# Designing a minibinder for a putative Se/S carrier domain

The target is a protein from Bacillota that contains a putative Se/S carrier protein-like domain, and the sequence used here may cover just one domain of it.

Target sequence: MSMEQYNYMTFKSVSYAMKVEAALKKHDIKYKIIPVPRSISSSCGLCIRFYENDLQKLKTIIESSSLIYENIYMEA

The binding site spans a helix and the neighboring strands. It offers a nonpolar surface that includes target V14, M18, I33, I34, P35 and L46, along with the acidic E21 and the basic K25, K30 and K32. The binder is a helical miniprotein of 70 residues.

Starting design: MTEEEVYRRFLTGELSVGVYAAYIQNAAGRSTPEERAIARPVFEEFLNDKDEYNREAAREALEALDEAEQ

Backbone model:
Amino acid sequence: MSMEQYNYMTFKSVSYAMKVEAALKKHDIKYKIIPVPRSISSSCGLCIRFYENDLQKLKTIIESSSLIYENIYMEA
Amino acid sequence: MTEEEVYRRFLTGELSVGVYAAYIQNAAGRSTPEERAIARPVFEEFLNDKDEYNREAAREALEALDEAEQ
């Protein structure tokens, strides 16, 4: 049973987003950089969209690589 | 940031093509023909990039530029 739900990761600056982007490419995690949806508040106007099913893998990568993000929002 | 500033920071390597593409998606509707003429060849080149995420970013930026041309 497939649940193709997205999560949205926000950042305090573009610099933090680009470091996460590089890590996602390295680990072959599907992602897309998009403008932050209007329903989401963010310090940086860009966010990384990724599949909810990848959330735990992404969090492990973030912790092990000391990456920084602002918030993660679930698709409503 | 202005489109000129985003372009310069992309050229210097400060911004990825994915970030530049997202900026264009947000800004294309209020861009000038001159600004679009500067951006378009950048993304046309990345349509052949080895990285599939860069190829997708380029396609979406070009779609936004095409939509703005109407």

At the start, binder helix 2 lays V19, A22 and N26 against the nonpolar surface, while helix 4 and the loop residues S16 and D51 meet the charged side chains. Each trial makes one substitution in the running best, initially this starting design, and is compared with it. All structures and binding outcomes here come from prediction, and none has been measured.

## Trial 1: N26V

With N26V in helix 2, predicted binding is weaker. Binder N26 rests against target P35, whereas the valine variant cannot be placed on the target with confidence. Valine is more hydrophobic, but it branches close to the backbone, which may suit this helical position poorly. The starting design stays the running best.

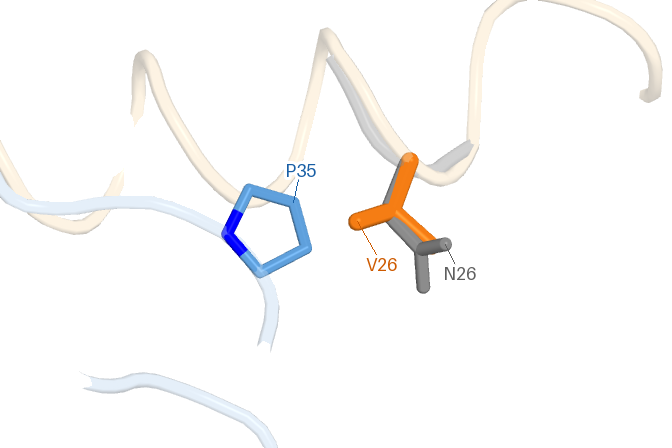
N26V beside target P35, overlaid on the earlier pose, with the old side chain in gray, the new one in orange and the target in blue. Throughout, dashed lines are the polar contacts of just the one model drawn; the discussion ignores those that don't recur across predictions.

## Trial 2: S16W

S16W sharply decreases predicted affinity. From its loop, binder S16 makes a hydrogen bond to target E21, and with tryptophan there, no reliable binding arrangement emerges. A small hydroxyl is a good partner for a nearby carboxylate, and a bulky indole probably cannot fill the same role. Serine stays.

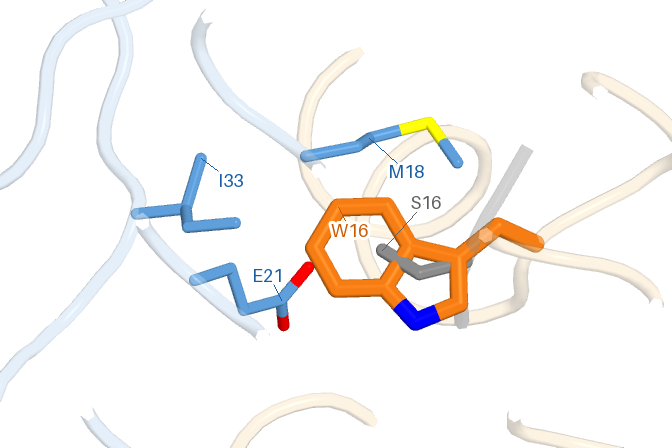
S16W overlaid on the earlier pose, with target M18, E21 and I33.

## Trial 3: N54Y

The helix 4 substitution N54Y makes predicted binding much weaker and is dropped. Binder N54 forms a hydrogen bond with target K25, but the tyrosine variant has no dependable position on the target. Tyrosine carries its polar group much farther out, perhaps too far to meet the lysine.

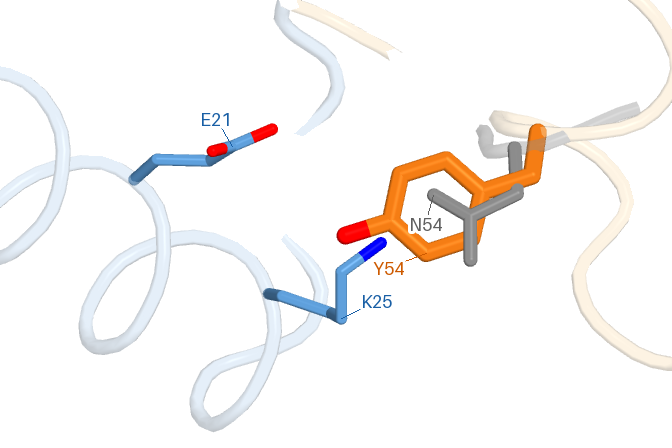
N54Y with target E21 and K25.

## Trial 4: Y53D

Predicted affinity decreases steeply with Y53D, also in helix 4. Binder Y53 lies against target K30 and Y31, and replacing it leaves the modelled complex uncertain. Aspartate could in principle pair with a lysine, but this design seems to depend on the ring's broad contact surface. The running best keeps its tyrosine.

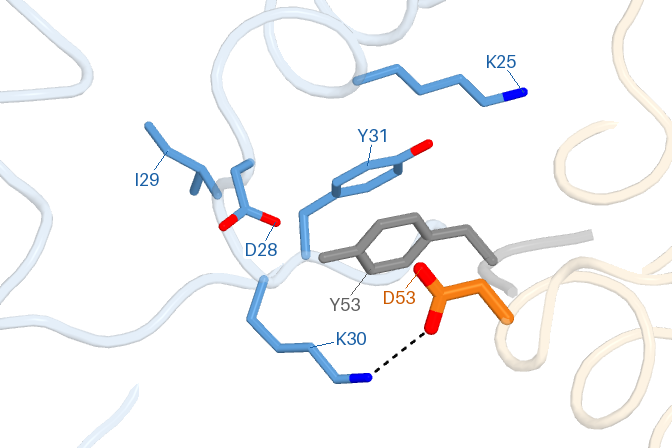
Y53D near target K25, D28, I29, K30 and Y31.

## Trial 5: E56Y

E56Y gives far weaker predicted binding and is set aside. Binder E56, in helix 4, lies along target K32 and forms a salt bridge with it. The variant yields no convincing complex, plausibly because tyrosine can cover a lysine's hydrocarbon stem but cannot balance its charge.

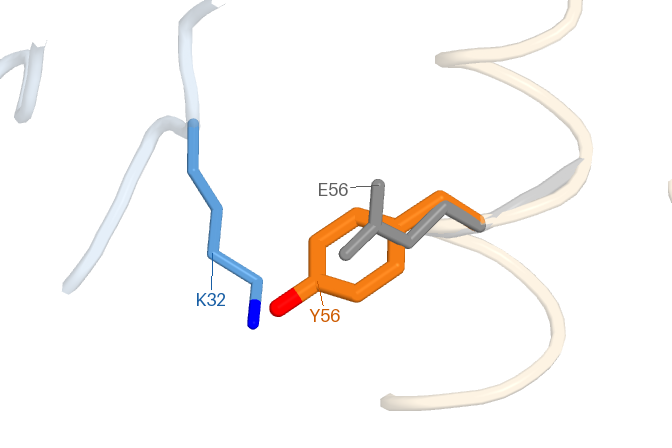
E56Y superimposed on the earlier pose, beside target K32.

## Trial 6: D51W

After D51W, predicted affinity decreases greatly. The binder's loop aspartate forms a salt bridge with target K25, while the tryptophan variant's placement is unresolved. Lost charge, added bulk or a changed loop shape could each be responsible. D51 is retained.

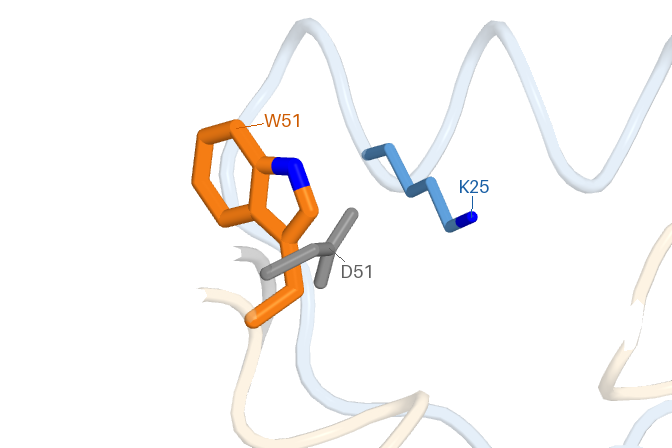
D51W next to target K25.

## Trial 7: S16Y

Predicted binding is much weaker with S16Y, so the starting design remains the running best. The binder loop gives up the serine that bonds to target E21, and no trustworthy pose results. Tyrosine has a hydroxyl too, which suggests that the group must sit close to the backbone to be useful here.

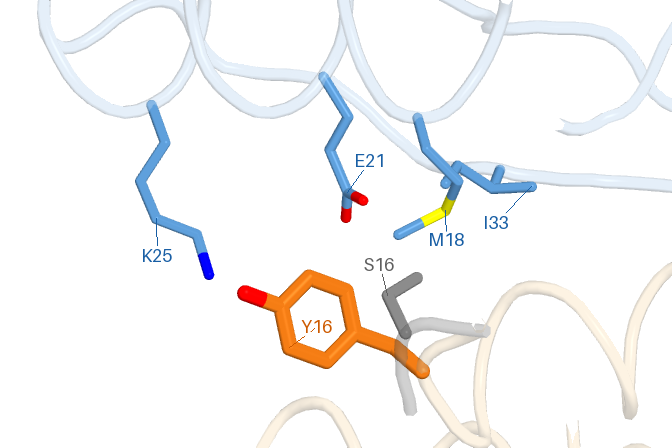
S16Y among target M18, E21, K25 and I33.

## Trial 8: V19F

Predicted binding is much stronger with V19F, which becomes the running best. In helix 2, binder V19 touches target V14, M18 and L46. Phenylalanine keeps those neighbors and also reaches A17, E21 and I33. Its ring appears to fill space between the target's helix and strands that valine leaves open.

The whole binder shifts as well. Its M1 now meets target V14 and M18, and its R9 also meets M18. Meanwhile binder N26 leaves target P35, binder D51 loses its salt bridge to K25, and binder Y53 comes away from K30. The gain may reflect both the ring and this new seating.

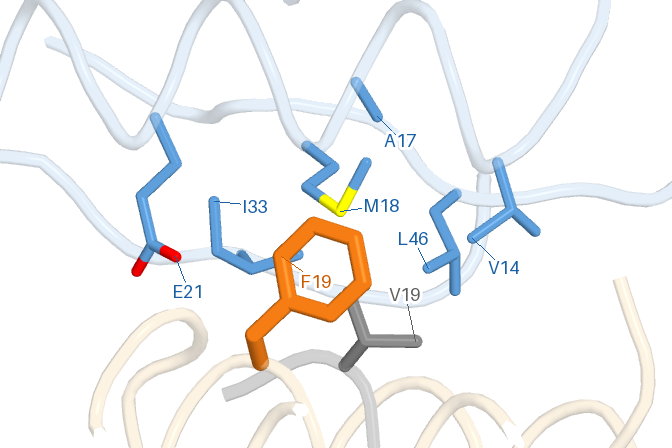
V19F with target V14, A17, M18, E21, I33 and L46.

## Trial 9: N26W

N26W leaves predicted affinity essentially unchanged. In the shifted pose, binder N26 sits against target G45 and L46, and tryptophan touches the same residues. There seems to be room for a large ring at this point on helix 2, but little for it to gain. The running best keeps asparagine.

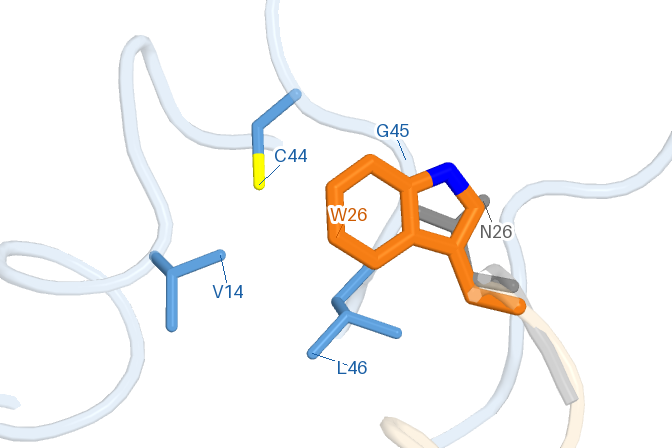
N26W alongside target V14, C44, G45 and L46.

## Trial 10: E14L

The loop substitution E14L greatly decreases predicted affinity and is not kept. Binder E14 only grazes target M18 and K25, yet the leucine variant cannot be positioned reliably. Such light contacts do not explain the loss. Glutamate might support the loop's shape or supply a favorable charge near the lysine.

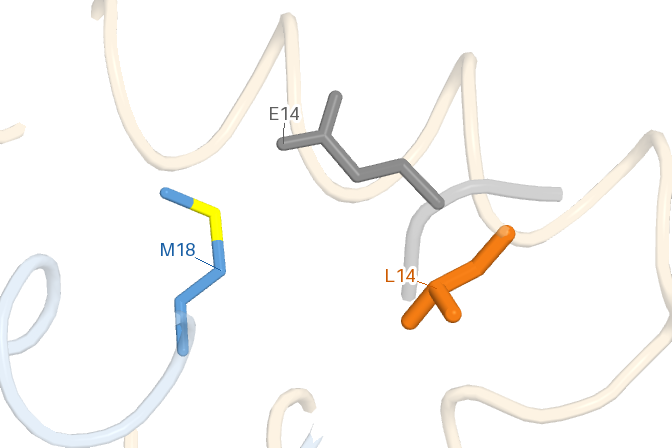
E14L laid onto the earlier pose, near target M18.

## Trial 11: A22T

With A22T in helix 2, predicted binding is far weaker. Binder A22 nestles against target I33 and I34. Threonine keeps these contacts, reaches P35 and L46, and makes a hydrogen bond to the I33 backbone.

Elsewhere, binder E14 gains contact with target M18, but binder M1 and R9 lose theirs, and binder Y23 parts from target V14. The larger side chain may tilt the binder away from the target helix, costing more than the local additions return. Alanine stays.

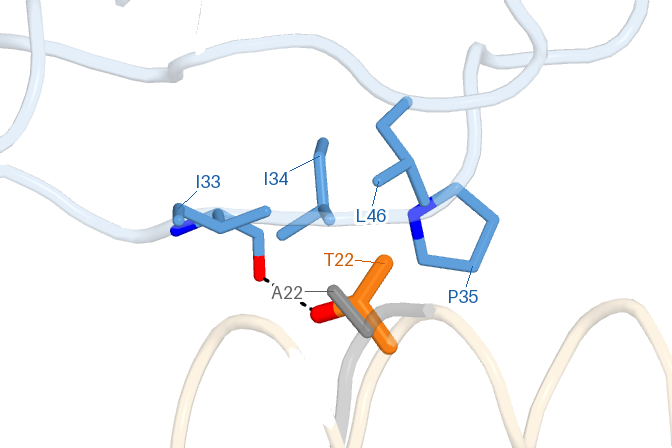
A22T with target I33, I34, P35 and L46.

## Trial 12: F19H

F19H brings a large decrease in predicted affinity. Binder F19 spans the mostly nonpolar patch around target M18, I33 and L46, while histidine leaves the binding mode in doubt. Histidine is aromatic too, but it is smaller and its polar nitrogens are probably costly to bury here. Phenylalanine is carried forward.

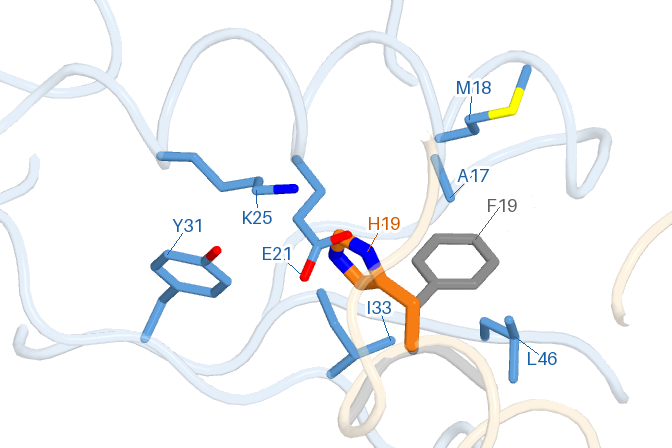
F19H overlaid on the earlier pose, among target residues including A17, M18, E21, I33 and L46.

## Trial 13: A22L

A22L makes predicted binding much weaker and is discarded. Binder A22 fits closely against target I33 and I34, and with leucine no credible complex forms. Since polar threonine and nonpolar leucine both fare badly, size is the likely constraint.

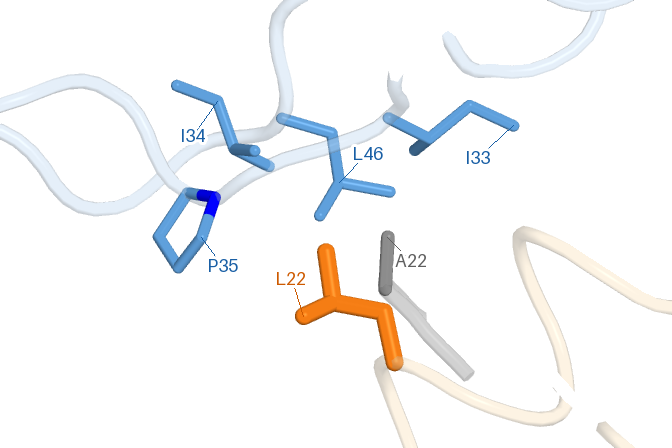
A22L facing target I33, I34, P35 and L46.

## Trial 14: S16M

Predicted affinity decreases sharply with S16M. Methionine cannot donate the hydrogen bond that binder S16 gives to target E21, and the variant has no well-defined pose. This flexible side chain fares poorly, as the aromatic ones do, so the loop probably needs something small and polar here. Serine stays again.

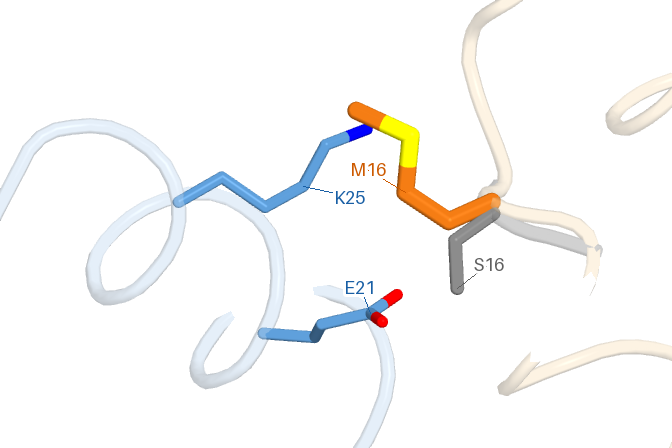
S16M superimposed on the earlier pose, with target E21 and K25.

## Trial 15: E60L

E60L, in helix 4, leaves predicted binding far weaker. Binder E60 forms a salt bridge with target K32, whereas leucine makes no lasting contact with the target. Together with trial 5, this suggests that K32 is best met by both binder glutamates, E56 and E60. The running best is unchanged.

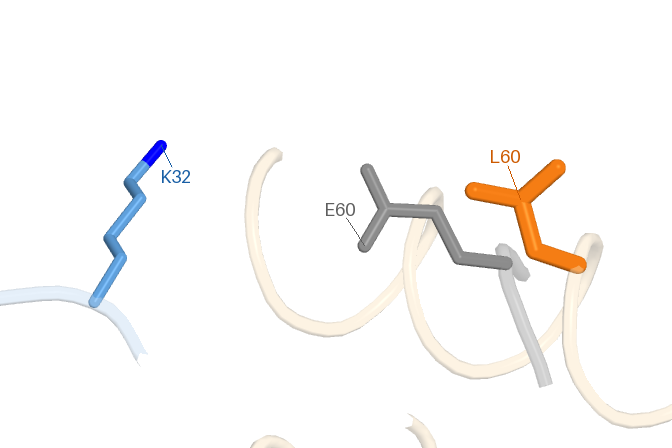
E60L beside target K32.

## Trial 16: Y53D

Y53D, now made in the design carrying F19, increases predicted affinity and becomes the running best. Here binder Y53 has no consistent contact with the target, while aspartate forms a salt bridge with target K30. Binder M1 loses its contact with target V14, but the balance is favorable.

In trial 4, the same substitution removes a ring that rests on the target. After the shift that comes with V19F, that ring is disengaged, so aspartate can apparently add a charge pair at little cost.

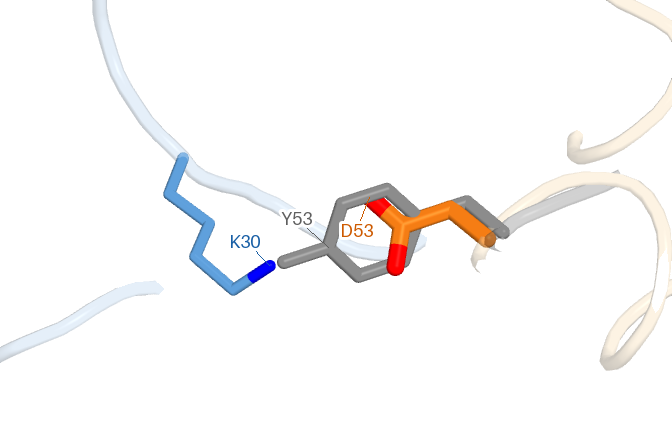
Y53D next to target K30.

## Trial 17: F19A

With F19A, predicted binding is much weaker, and the substitution is dropped. Of the broad patch that binder F19 covers, alanine touches only target M18. Binder M1 and R9 also lose contact with M18, and the backbone of binder G13 loses its hydrogen bond to target K25. The ring seems to hold the surrounding interface in place.

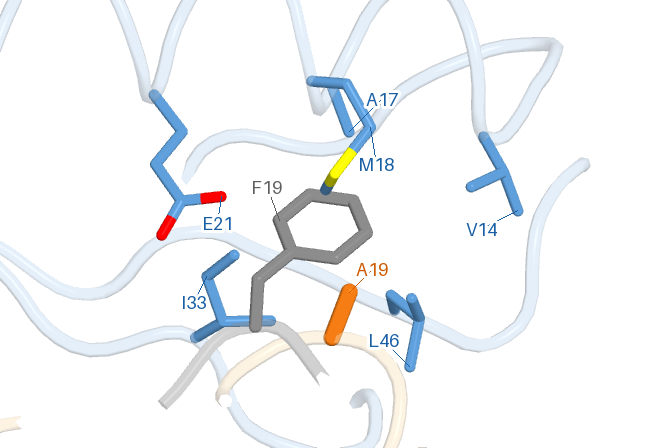
F19A with target V14, A17, M18, E21, I33 and L46.

## The best design

The overall best carries V19F and Y53D. Its predicted binding is far stronger than that of the starting design, and its interface is modelled with confidence.

Final design: MTEEEVYRRFLTGELSVGFYAAYIQNAAGRSTPEERAIARPVFEEFLNDKDEDNREAAREALEALDEAEQ

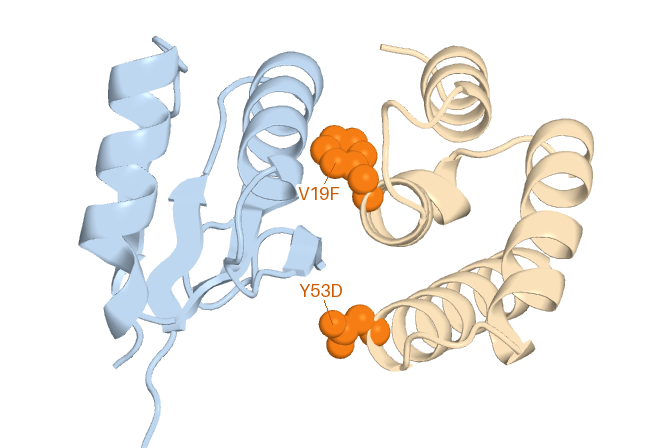
The whole final complex, with the target in pale blue, the binder in pale orange and the side chains from V19F and Y53D as orange spheres.

## What this target wants from a binder

The predictions favor a large, nonpolar aromatic anchor at binder position 19, between the target's helix and strands. Phenylalanine does far better there than valine, alanine or histidine. Nearby, they favor small side chains: alanine at 22 against target I33 and I34, and serine at 16 to bond with target E21. Binder M1, R9 and L15 cover target M18, Y23 covers V14, and the backbone of binder G13 and E14 holds target K25.

Along helix 4, the predictions favor acids facing the target's lysines, with binder E56 and E60 paired to K32 and, once F19 is present, D53 paired to K30.

The substitutions to avoid are those that add bulk at 16 or 22, make the anchor smaller or more polar, or trade the glutamates at 14, 56 and 60 for uncharged, hydrophobic side chains. Large aromatics at 51 and 54 and valine at 26 are also disfavored, though they are tested only in the starting design. With F19 in place, position 26 accepts tryptophan without a predicted gain.